The starting design was a nanobody (VHH) of 112 residues, set against an actinomycete chitinase, or possibly one domain of that enzyme. No assay was performed, and all structures and effects on binding are a model's predictions.

Target sequence: ADALAAAYGKVVDAYRLTKVDFDVEGGALPNTAANTRRAQAIAKLQRQHPGLDVSFTLPVMPEGLTQDGVTLLSDAKANGVKVDTVNVMAMDYGPAYSGDMGTCAEQAATATQAQVKSVFGLSDSAAWKAVAVTPVIGVNDVATEVFKVEDATRLVAFAKSKGLAWLSMWSAARDRQCPGGAKGSADATCSSIVQGDAAFSKAFDTLE

Starting binder sequence: EVQLVESGGGLVQAGGSLRLSCVASGIKVSDAYLAWYRQPPGNERDWVATIGITLIKDADSVKGRFTVSRDNAKNTLYLQMNSLEPEDTATYYCWDHFYKIWGQGTLVTVSS

Predicted starting complex, target first:
Amino acid sequence: ADALAAAYGKVVDAYRLTKVDFDVEGGALPNTAANTRRAQAIAKLQRQHPGLDVSFTLPVMPEGLTQDGVTLLSDAKANGVKVDTVNVMAMDYGPAYSGDMGTCAEQAATATQAQVKSVFGLSDSAAWKAVAVTPVIGVNDVATEVFKVEDATRLVAFAKSKGLAWLSMWSAARDRQCPGGAKGSADATCSSIVQGDAAFSKAFDTLE
Amino acid sequence: EVQLVESGGGLVQAGGSLRLSCVASGIKVSDAYLAWYRQPPGNERDWVATIGITLIKDADSVKGRFTVSRDNAKNTLYLQMNSLEPEDTATYYCWDHFYKIWGQGTLVTVSS
């Protein structure tokens, strides 16, 4: 834990960071020993850097965080981490979830808010302010998952209404129409849907 | 290490039933998002059914005939397959959504 805290501290000091995010997914998520070690290092880092905001980026389903995700947050609390934001990856739900991606994002945020409220003992309002949402814009890796520009507009309205911490997208590099127009598969450099340049960024910018 | 091991495949006559098992280690099936997929000979893997925390959903092609379930005490995922058709012939795979892990598969052959 001490070596890990020192490594984190070097990065925070080198870049004068006021916020750090820890993205935990896949096989890393259920690794309780590693998660506890990380939490202990973060707690030490926060004592050394008062006011440092800490967020976790975690996978989510429309019904909320997995139990491993909830356990990770509970463990972080038990080890003295001040968790400022839980950012959920509102993406990659698989074929069982073939519905509207905008609705799925709202459901995921709502379910995560309830989980965050319970884990950290927050008010409804404070729990909303602790939730952030990150969709994959356009066609996702699961080809039936398409996050449209109108979904972004709706998500922004939802975020304003609830007082979410923030919104982000995967990714700005994809926020444009592909050469040749719409297509049925994800692309690293475009959204694979019909859209104007930076349409998602323009929509998300209205949240401020 | 997370592992998924399928069993229960075999030869069965059309109209018959078969129950597949997927024993998990390194995860708790009670907390997992698990699915069955199948790969017909010469084709790509097709989704069959998913069981999550509260969600159970089947592909339309198997609706009403296949039932996914789990036994938390045995840490095992099941697929009950009824009213089998020759088109159900495939290698059946267990899949963990979050770990992105496949089992090795179990072959089901449905004879006419």
């Amino acid at each position: 834990a001490d070596a890990l805290a020192a490594a984190y501290g070097k990065v925070v000091d080198a870049y004068r960071l006021t916020k750090v995010d820890f993205d935990v997914e896949g096989g890393a998520l259920p690794n309780t020993a590693a998660n506890t070690r990380r939490a202990q290092a973060i707690a030490k880092l926060q004592r050394q850097h008062p006011g440092l905001d800490v967020s976790f980026t975690l996978p989510v389903m429309p019904e909320g965080l997995t139990q491993d995700g909830v356990t990770l947050l509970s463990d972080a609390k038990a080890n003295g981490v001040k968790v400022d934001t839980v950012n959920v990856m509102a993406m990659d739900y698989g074929p069982a979830y073939s519905g509207d991606m905008g609705t799925c994002a709202e459901q995921a945020a709502t379910a995560t808010q309830a989980q965050v409220k319970s884990v950290f003992g927050l008010s409804d309002s404070a729990a909303w302010k602790a939730v952030a949402v990150t969709p994959v814009i356009g066609v996702n890796d699961v080809a039936t998952e398409v996050f449209k520009v109108e979904d972004a507009t709706r998500l922004v309205a939802f975020a304003k209404s609830k007082g979410l911490a923030w919104l982000s997208m995967w990714s700005a590099a994809r926020d444009r129409q592909c050469p040749g127009g719409a297509k049925g598969s994800a692309d690293a450099t475009c959204s694979s849907i019909v859209q104007g340049d930076a349409a998602f960024s323009k929509a998300f910018d209205t949240l401020e | 290490e997370v592992q998924l091991v399928e069993s229960g495949g075999g030869l069965v006559q059309a109209g018959g039933s078969l129950r597949l098992s997927c024993v998990a280690s390194g995860i708790k099936v009670s907390d997992a998002y698990l699915a069955w997929y199948r790969q017909p000979p010469g084709n790509e893997r097709d989704w069959v059914a998913t069981i999550g925390i509260t969600l159970i959903k089947d592909a339309d092609s198997v609706k009403g005939r296949f039932t996914v379930s789990r036994d938390n005490a045995k840490n095992t995922l099941y697929l009950q397959m009824n009213s089998l058709e020759p088109e159900d012939t495939a290698t059946y795979y267990c899949w963990d959504h979050f770990y992105k892990i496949w089992g090795q598969g179990t072959l089901v052959t449905v004879s006419s």

Numbering is sequential along each chain and follows no antibody scheme. The binder sat mainly on target loops. In CDR1, D31 touched the target's helical Q67, while Y33 lay against target M61 and hydrogen-bonded to target E63. Framework W47 covered target P95 and A96; in CDR2, T50 and K57 also met that alanine, and L55 met target Y97. In CDR3, H97 contacted the target's M61, Y93 and D92 backbone, F98 its P59, M61 and T66, and Y99 its G27 and P30.

Each step modified the parent sequence, meaning the best design up to that point. Replacements always refer to the binder.

## Step 1: Y33H and F98Y

The Y33H/F98Y variant had weaker predicted binding than the parent sequence. H33 kept target M61 and reached target Y97, but lost the hydrogen bond to target E63. Y98 no longer touched target P59, perhaps because its hydroxyl suited that nonpolar surface poorly.

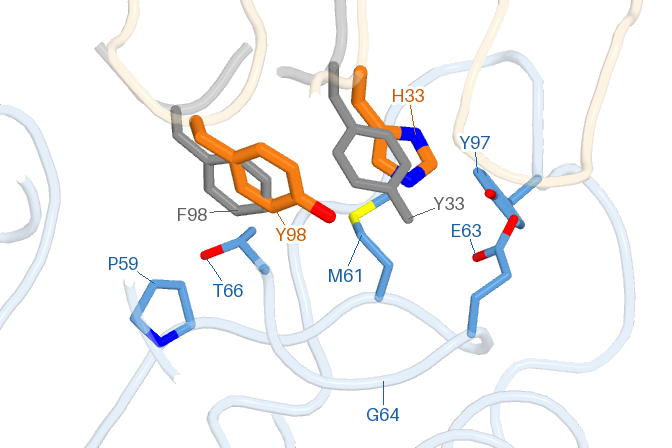
F98Y and Y33H near target P59, M61 and E63, with old side chains in gray, new ones in orange and target residues in blue. Here and below, any dashes link polar atoms that lie close in one sampled model; a bond that most other predictions lack is treated as absent in the text.

## Step 2: T50N and F98L

Carrying T50N and F98L, the binder was predicted to bind worse than the parent sequence. It could not be placed reliably, so the cause remained open. A polar amide may have been a poor neighbour for the methyl group of target A96.

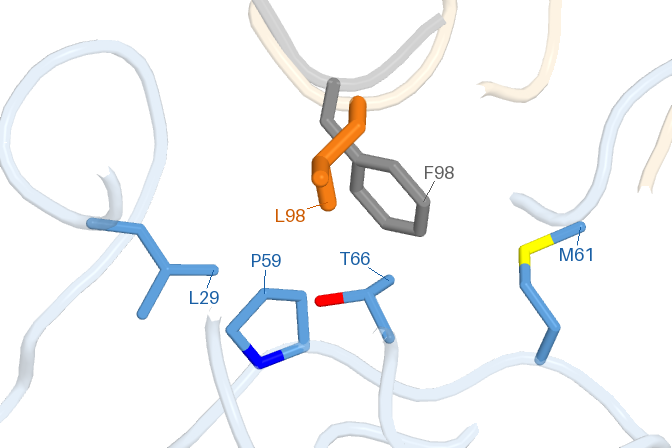
F98L beside target L29, P59, M61 and T66.

## Step 3: D31L and L55E

Relative to the parent sequence, D31L with L55E made a far poorer binder in the prediction. No dependable binding geometry emerged. Charging the leucine that had rested against target Y97 was plausibly costly, although the loss of the aspartate beside target Q67 may also have mattered.

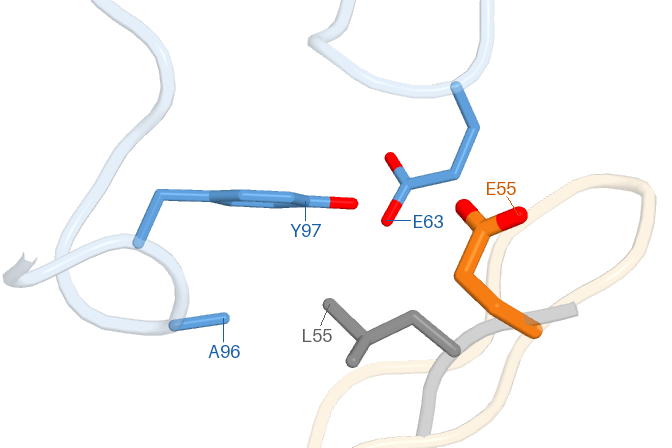
L55E beside target E63, A96 and Y97.

## Step 4: Y33H

When Y33H was introduced alone, predicted binding held steady, and the parent sequence was retained. Histidine, also a ring able to donate a hydrogen bond, reproduced the tyrosine's contacts with target M61 and E63. The decline in step 1 therefore probably arose from F98Y or from the combination.

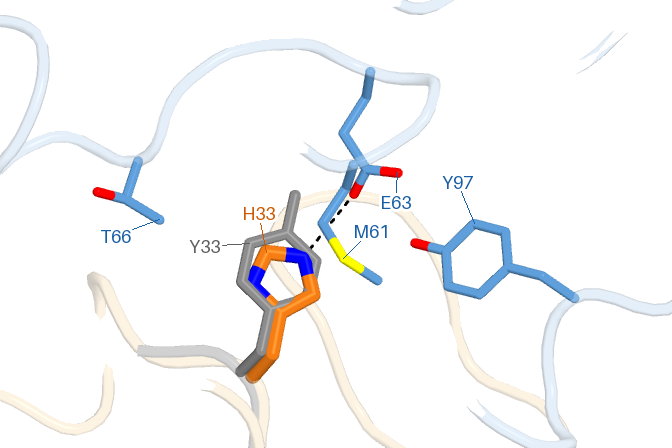
Y33H beside target M61, E63, T66 and Y97.

## Step 5: K57S and F98L

The K57S/F98L variant was computed to bind on a par with the parent sequence and was not adopted. S57 still touched target A96. L98 kept only target T66, but binder H97 gained a hydrogen bond to the backbone of target Y93, possibly in compensation. This tolerance of F98L cast suspicion on T50N in step 2.

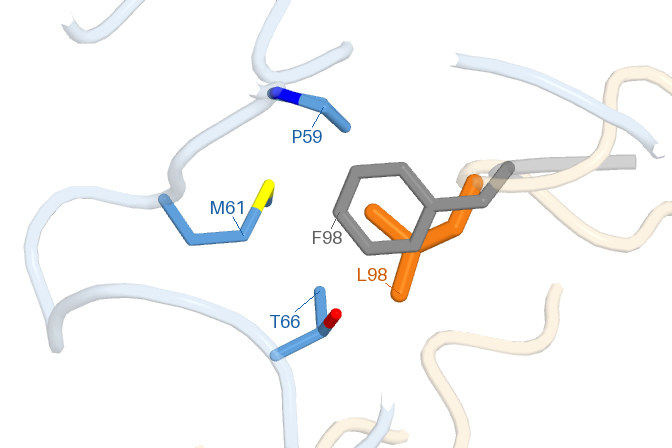
F98L beside target P59, M61 and T66.

## Step 6: Y33I and Y99W

With Y33I and Y99W, the binder was expected to bind worse than the parent sequence. Its position on the target was uncertain, leaving no contacts to explain the result. Isoleucine could not offer target E63 a side-chain hydrogen bond, and tryptophan added bulk beside target G27 and P30.

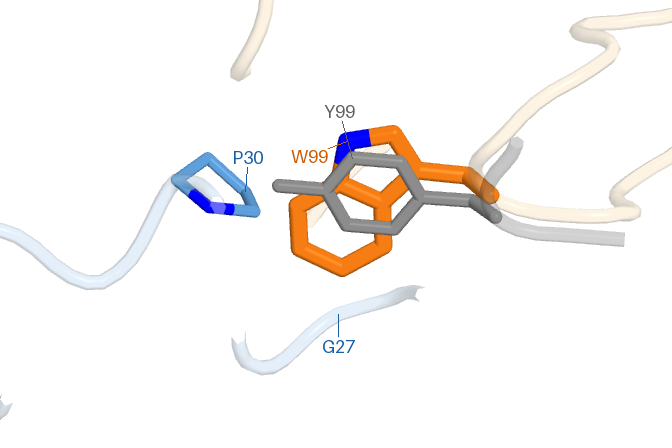
Y99W beside target G27 and P30.

## Step 7: Y33T and L55F

Y33T and L55F together made the binder far poorer than the parent sequence in the model. Again, no trustworthy arrangement was found. Threonine may have been too short to cover target M61, or phenylalanine too bulky beside target Y97.

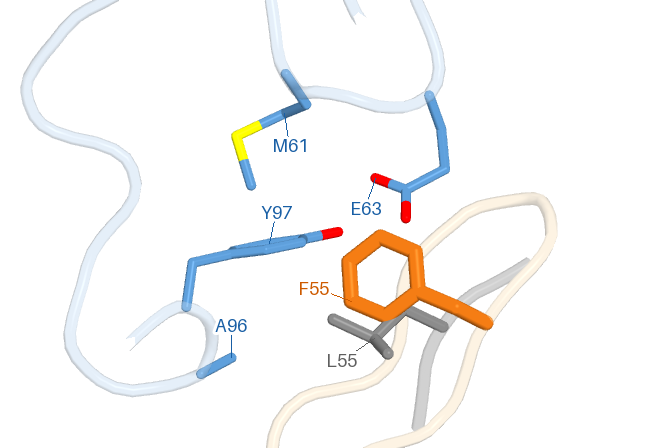
L55F beside target M61, E63, A96 and Y97.

## Step 8: D31T and Y33R

When D31T and Y33R entered the parent sequence, predicted binding declined sharply. The complex was too uncertain to interpret. Arginine might in principle have paired with target E63, but it replaced the ring against target M61 with a flexible, charged chain.

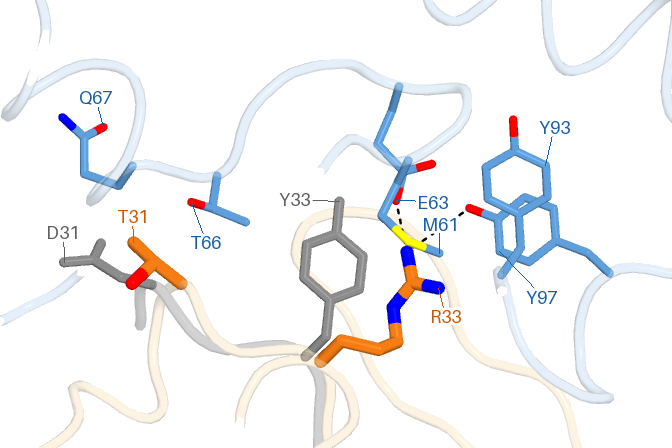
Y33R and D31T near target M61, E63 and Q67.

## Step 9: Y99I

The Y99I variant had stronger predicted binding than the parent sequence and took its place. I99 kept target P30 and exchanged target G27 for G26, while binder F98 gained contact with target V60. A compact, branched hydrocarbon apparently fitted this glycine and proline surface better than a phenol ring.

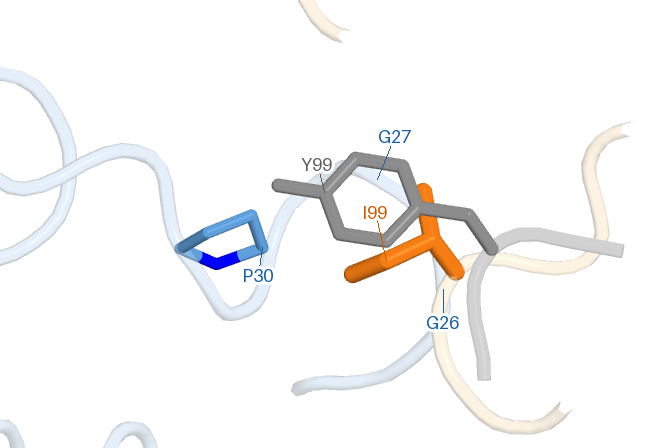
Y99I beside target G26, G27 and P30.

## Step 10: T54K and K57W

Carrying T54K and K57W, the binder was modelled as binding worse than the parent sequence. T54 in CDR2 had grazed target E63, yet lysine found no stable partner despite its complementary charge. W57 reached target Y97 as well as A96, but binder L55 lost its own contact with that tyrosine, suggesting competition for the same surface.

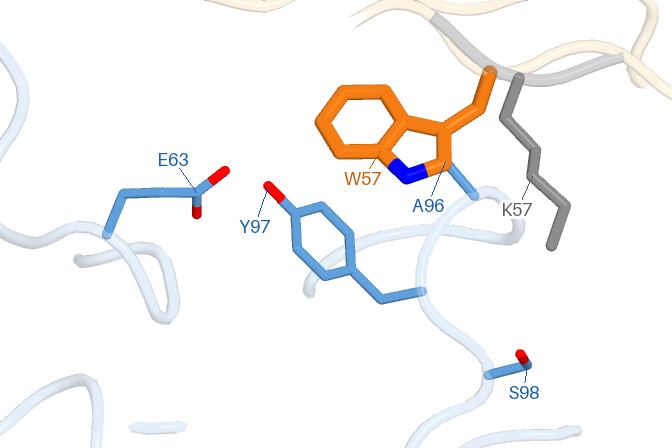
K57W beside target A96, Y97 and S98.

## Step 11: Y33W and F98V

Relative to the parent sequence, Y33W with F98V gave a better predicted binder, and both were carried forward. Y33 had by then contacted only target M61; the larger indole spanned target M61, E63, T66 and Y97 and hydrogen-bonded to the last. V98 retained target P59, M61 and T66, giving up V60. Binder V2 also reached target P30, and binder H97 bonded to the target Y93 backbone. The smaller valine may have made room for tryptophan, but neither replacement was tested alone.

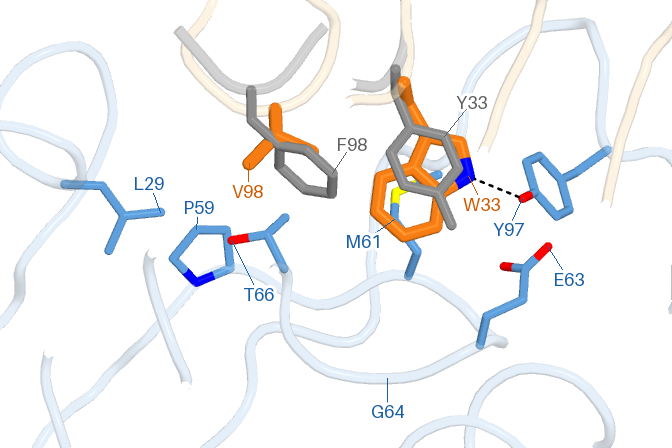
F98V and Y33W near target P59, M61, E63, T66 and Y97.

## Step 12: H97F and I99T

When H97F and I99T were introduced, computed binding fell below that of the parent sequence. F97 lay against target Y93, G94 and P95 but lost target M61 and the histidine's hydrogen bonds to the target backbone at D92, Y93 and G94. T99 kept the isoleucine's contacts and added a main-chain bond to target G27, and binder K100 formed a salt bridge with target D92. These gains apparently did not offset the losses.

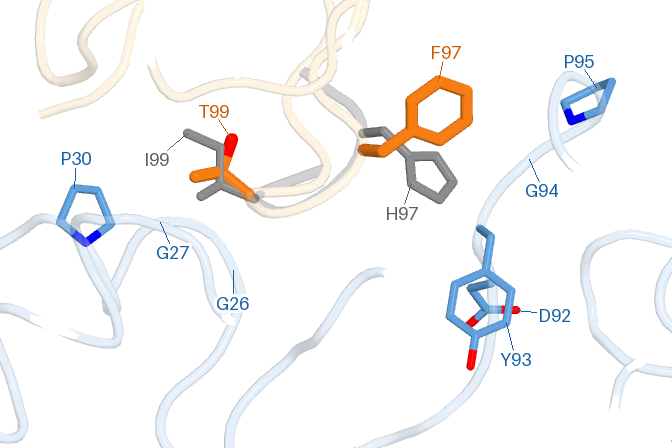
H97F and I99T near target G27, P30, D92, Y93 and G94.

## Step 13: G26R and K57R

The G26R/K57R variant matched the parent sequence in predicted binding and was set aside. Position 26 of the binder, in CDR1, only brushed target P30 before and after. R57 stayed against target A96 and added a hydrogen bond to its backbone, with no evident net benefit.

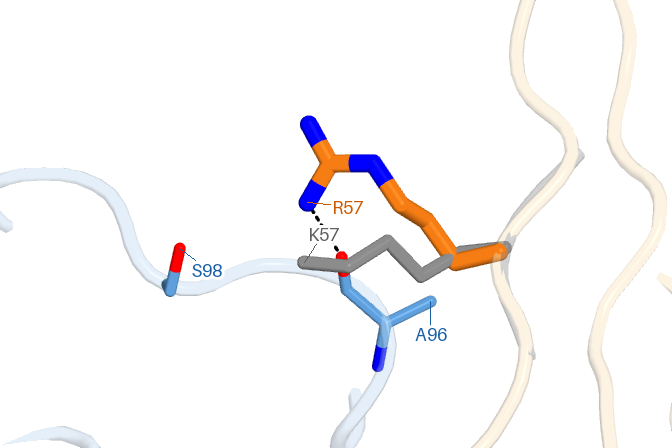
K57R beside target A96 and S98.

## Step 14: T50I and L55M

With T50I and L55M, the binder was predicted to bind worse than the parent sequence. M55 preserved the contact with target Y97, and binder K57 bonded to the target A96 backbone. However, I50 scarcely reached that alanine, and binder W33 no longer rested against target Y97. Hydrophobicity alone seemed insufficient here without a matching shape.

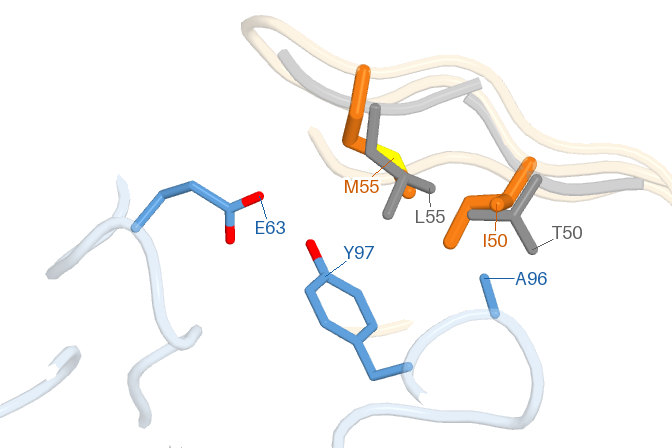
L55M and T50I near target E63, A96 and Y97.

## Step 15: T50L and H97N

T50L and H97N made a better predicted binder than the parent sequence, and the pair was kept. L50 extended the threonine's contact with target A96 to target Y97, perhaps because leucine branches farther from the backbone. N97 retained only the hydrogen bond to the target Y93 backbone. Meanwhile, binder K100 and K57 bonded to the backbone of target D92 and A96, respectively, and binder I99 reached target L29. The credit could not be divided between the replacements.

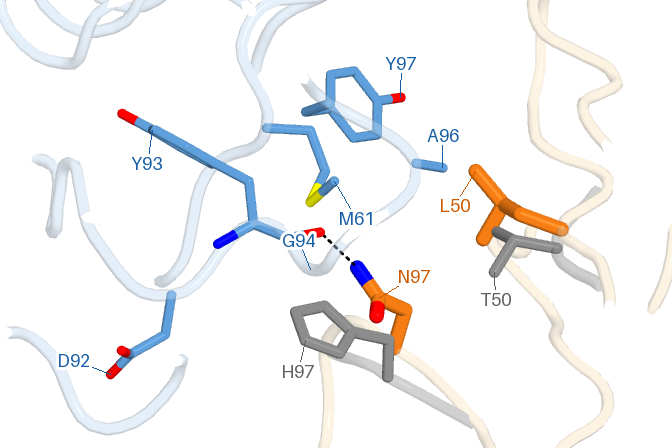
H97N and T50L near target D92, Y93, A96 and Y97.

## Step 16: W33V and N97Y

When W33V and N97Y were introduced into the parent sequence, modelled binding dropped steeply. Of the tryptophan's partners, V33 kept only target M61. The binder's new Y97 touched target M61, Y93 and G94 but lacked the asparagine's hydrogen bond. Binder I53 gained contact with target E63, but I99 left target L29, and binder D31 approached the like-charged target D68, suggesting an unfavorable shift of the interface.

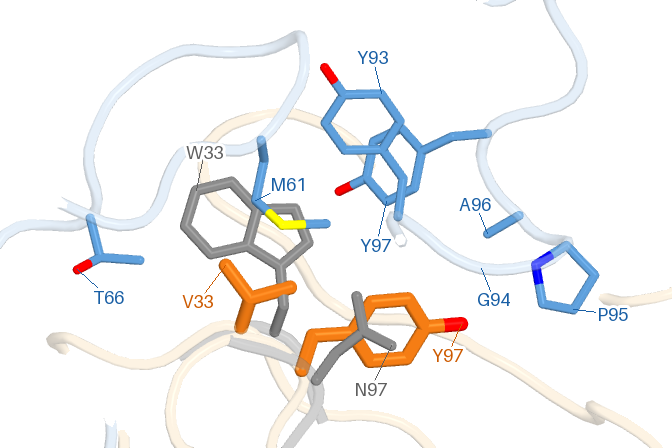
W33V and N97Y near target M61, T66, Y93 and Y97.

## Step 17: D31A and L50F

The D31A/L50F variant had weaker predicted binding than the parent sequence. A31 made only marginal contact with target Q67, F50 met target A96 and Y97 as leucine had, and binder T54 gained a hydrogen bond to target E63. The weakened contact at position 31 may have mattered, but these changes did not clearly explain the decline.

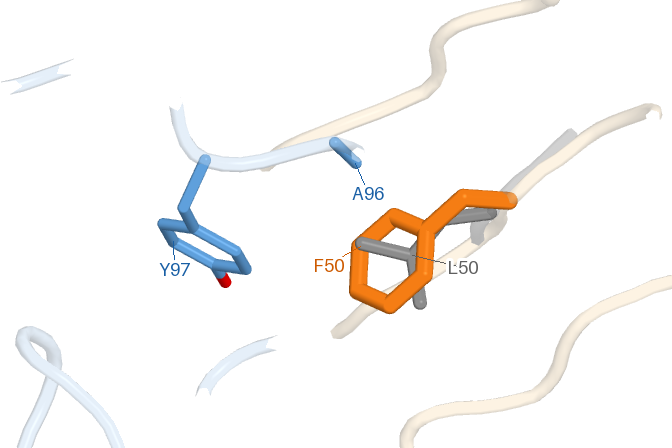
L50F beside target A96 and Y97.

## The resulting design and the target's preferences

The best design overall came from step 15 and carried Y33W, T50L, H97N, F98V and Y99I. It was predicted to bind far better than the starting design, through a confidently modelled interface.

Final binder sequence: EVQLVESGGGLVQAGGSLRLSCVASGIKVSDAWLAWYRQPPGNERDWVALIGITLIKDADSVKGRFTVSRDNAKNTLYLQMNSLEPEDTATYYCWDNVIKIWGQGTLVTVSS

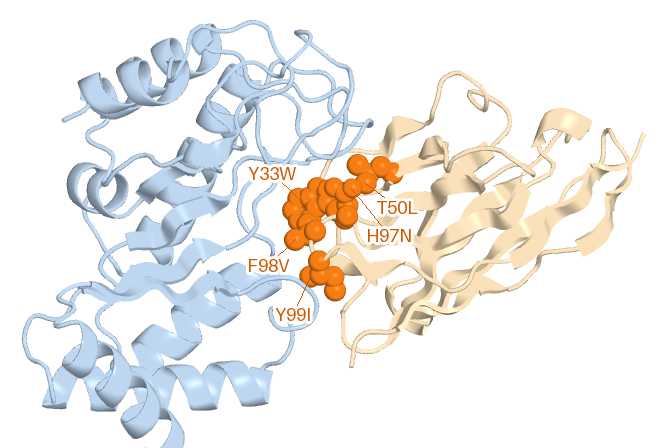
The whole final complex, with the target in pale blue, the binder in pale orange and side chains that differ from the start as orange spheres.

The predictions favored a broad, hydrogen-bonding ring at binder position 33, with tryptophan spanning target M61, E63, T66 and Y97. In CDR3, they favored a polar side chain at 97 that could bond to the target Y93 backbone, followed by compact hydrophobic residues: valine at 98 against target P59, M61 and T66, and isoleucine at 99 against target G26, L29 and P30. Leucines at binder positions 50 and 55, together with W47, covered the target's P95 to Y97 stretch. Binder position 57 appeared more permissive, accepting lysine, serine or arginine.

The predictions disfavored variants with non-aromatic residues at binder position 33, phenylalanine or tyrosine at 97, tryptophan at 57, or any tested substitute for D31 or L55. Because all of these came in pairs of replacements, the cautions remain inferences. Overall, the predictions favored close nonpolar fit combined with hydrogen bonds to the target's loop backbone, while added bulk or positive charge brought no dependable gain.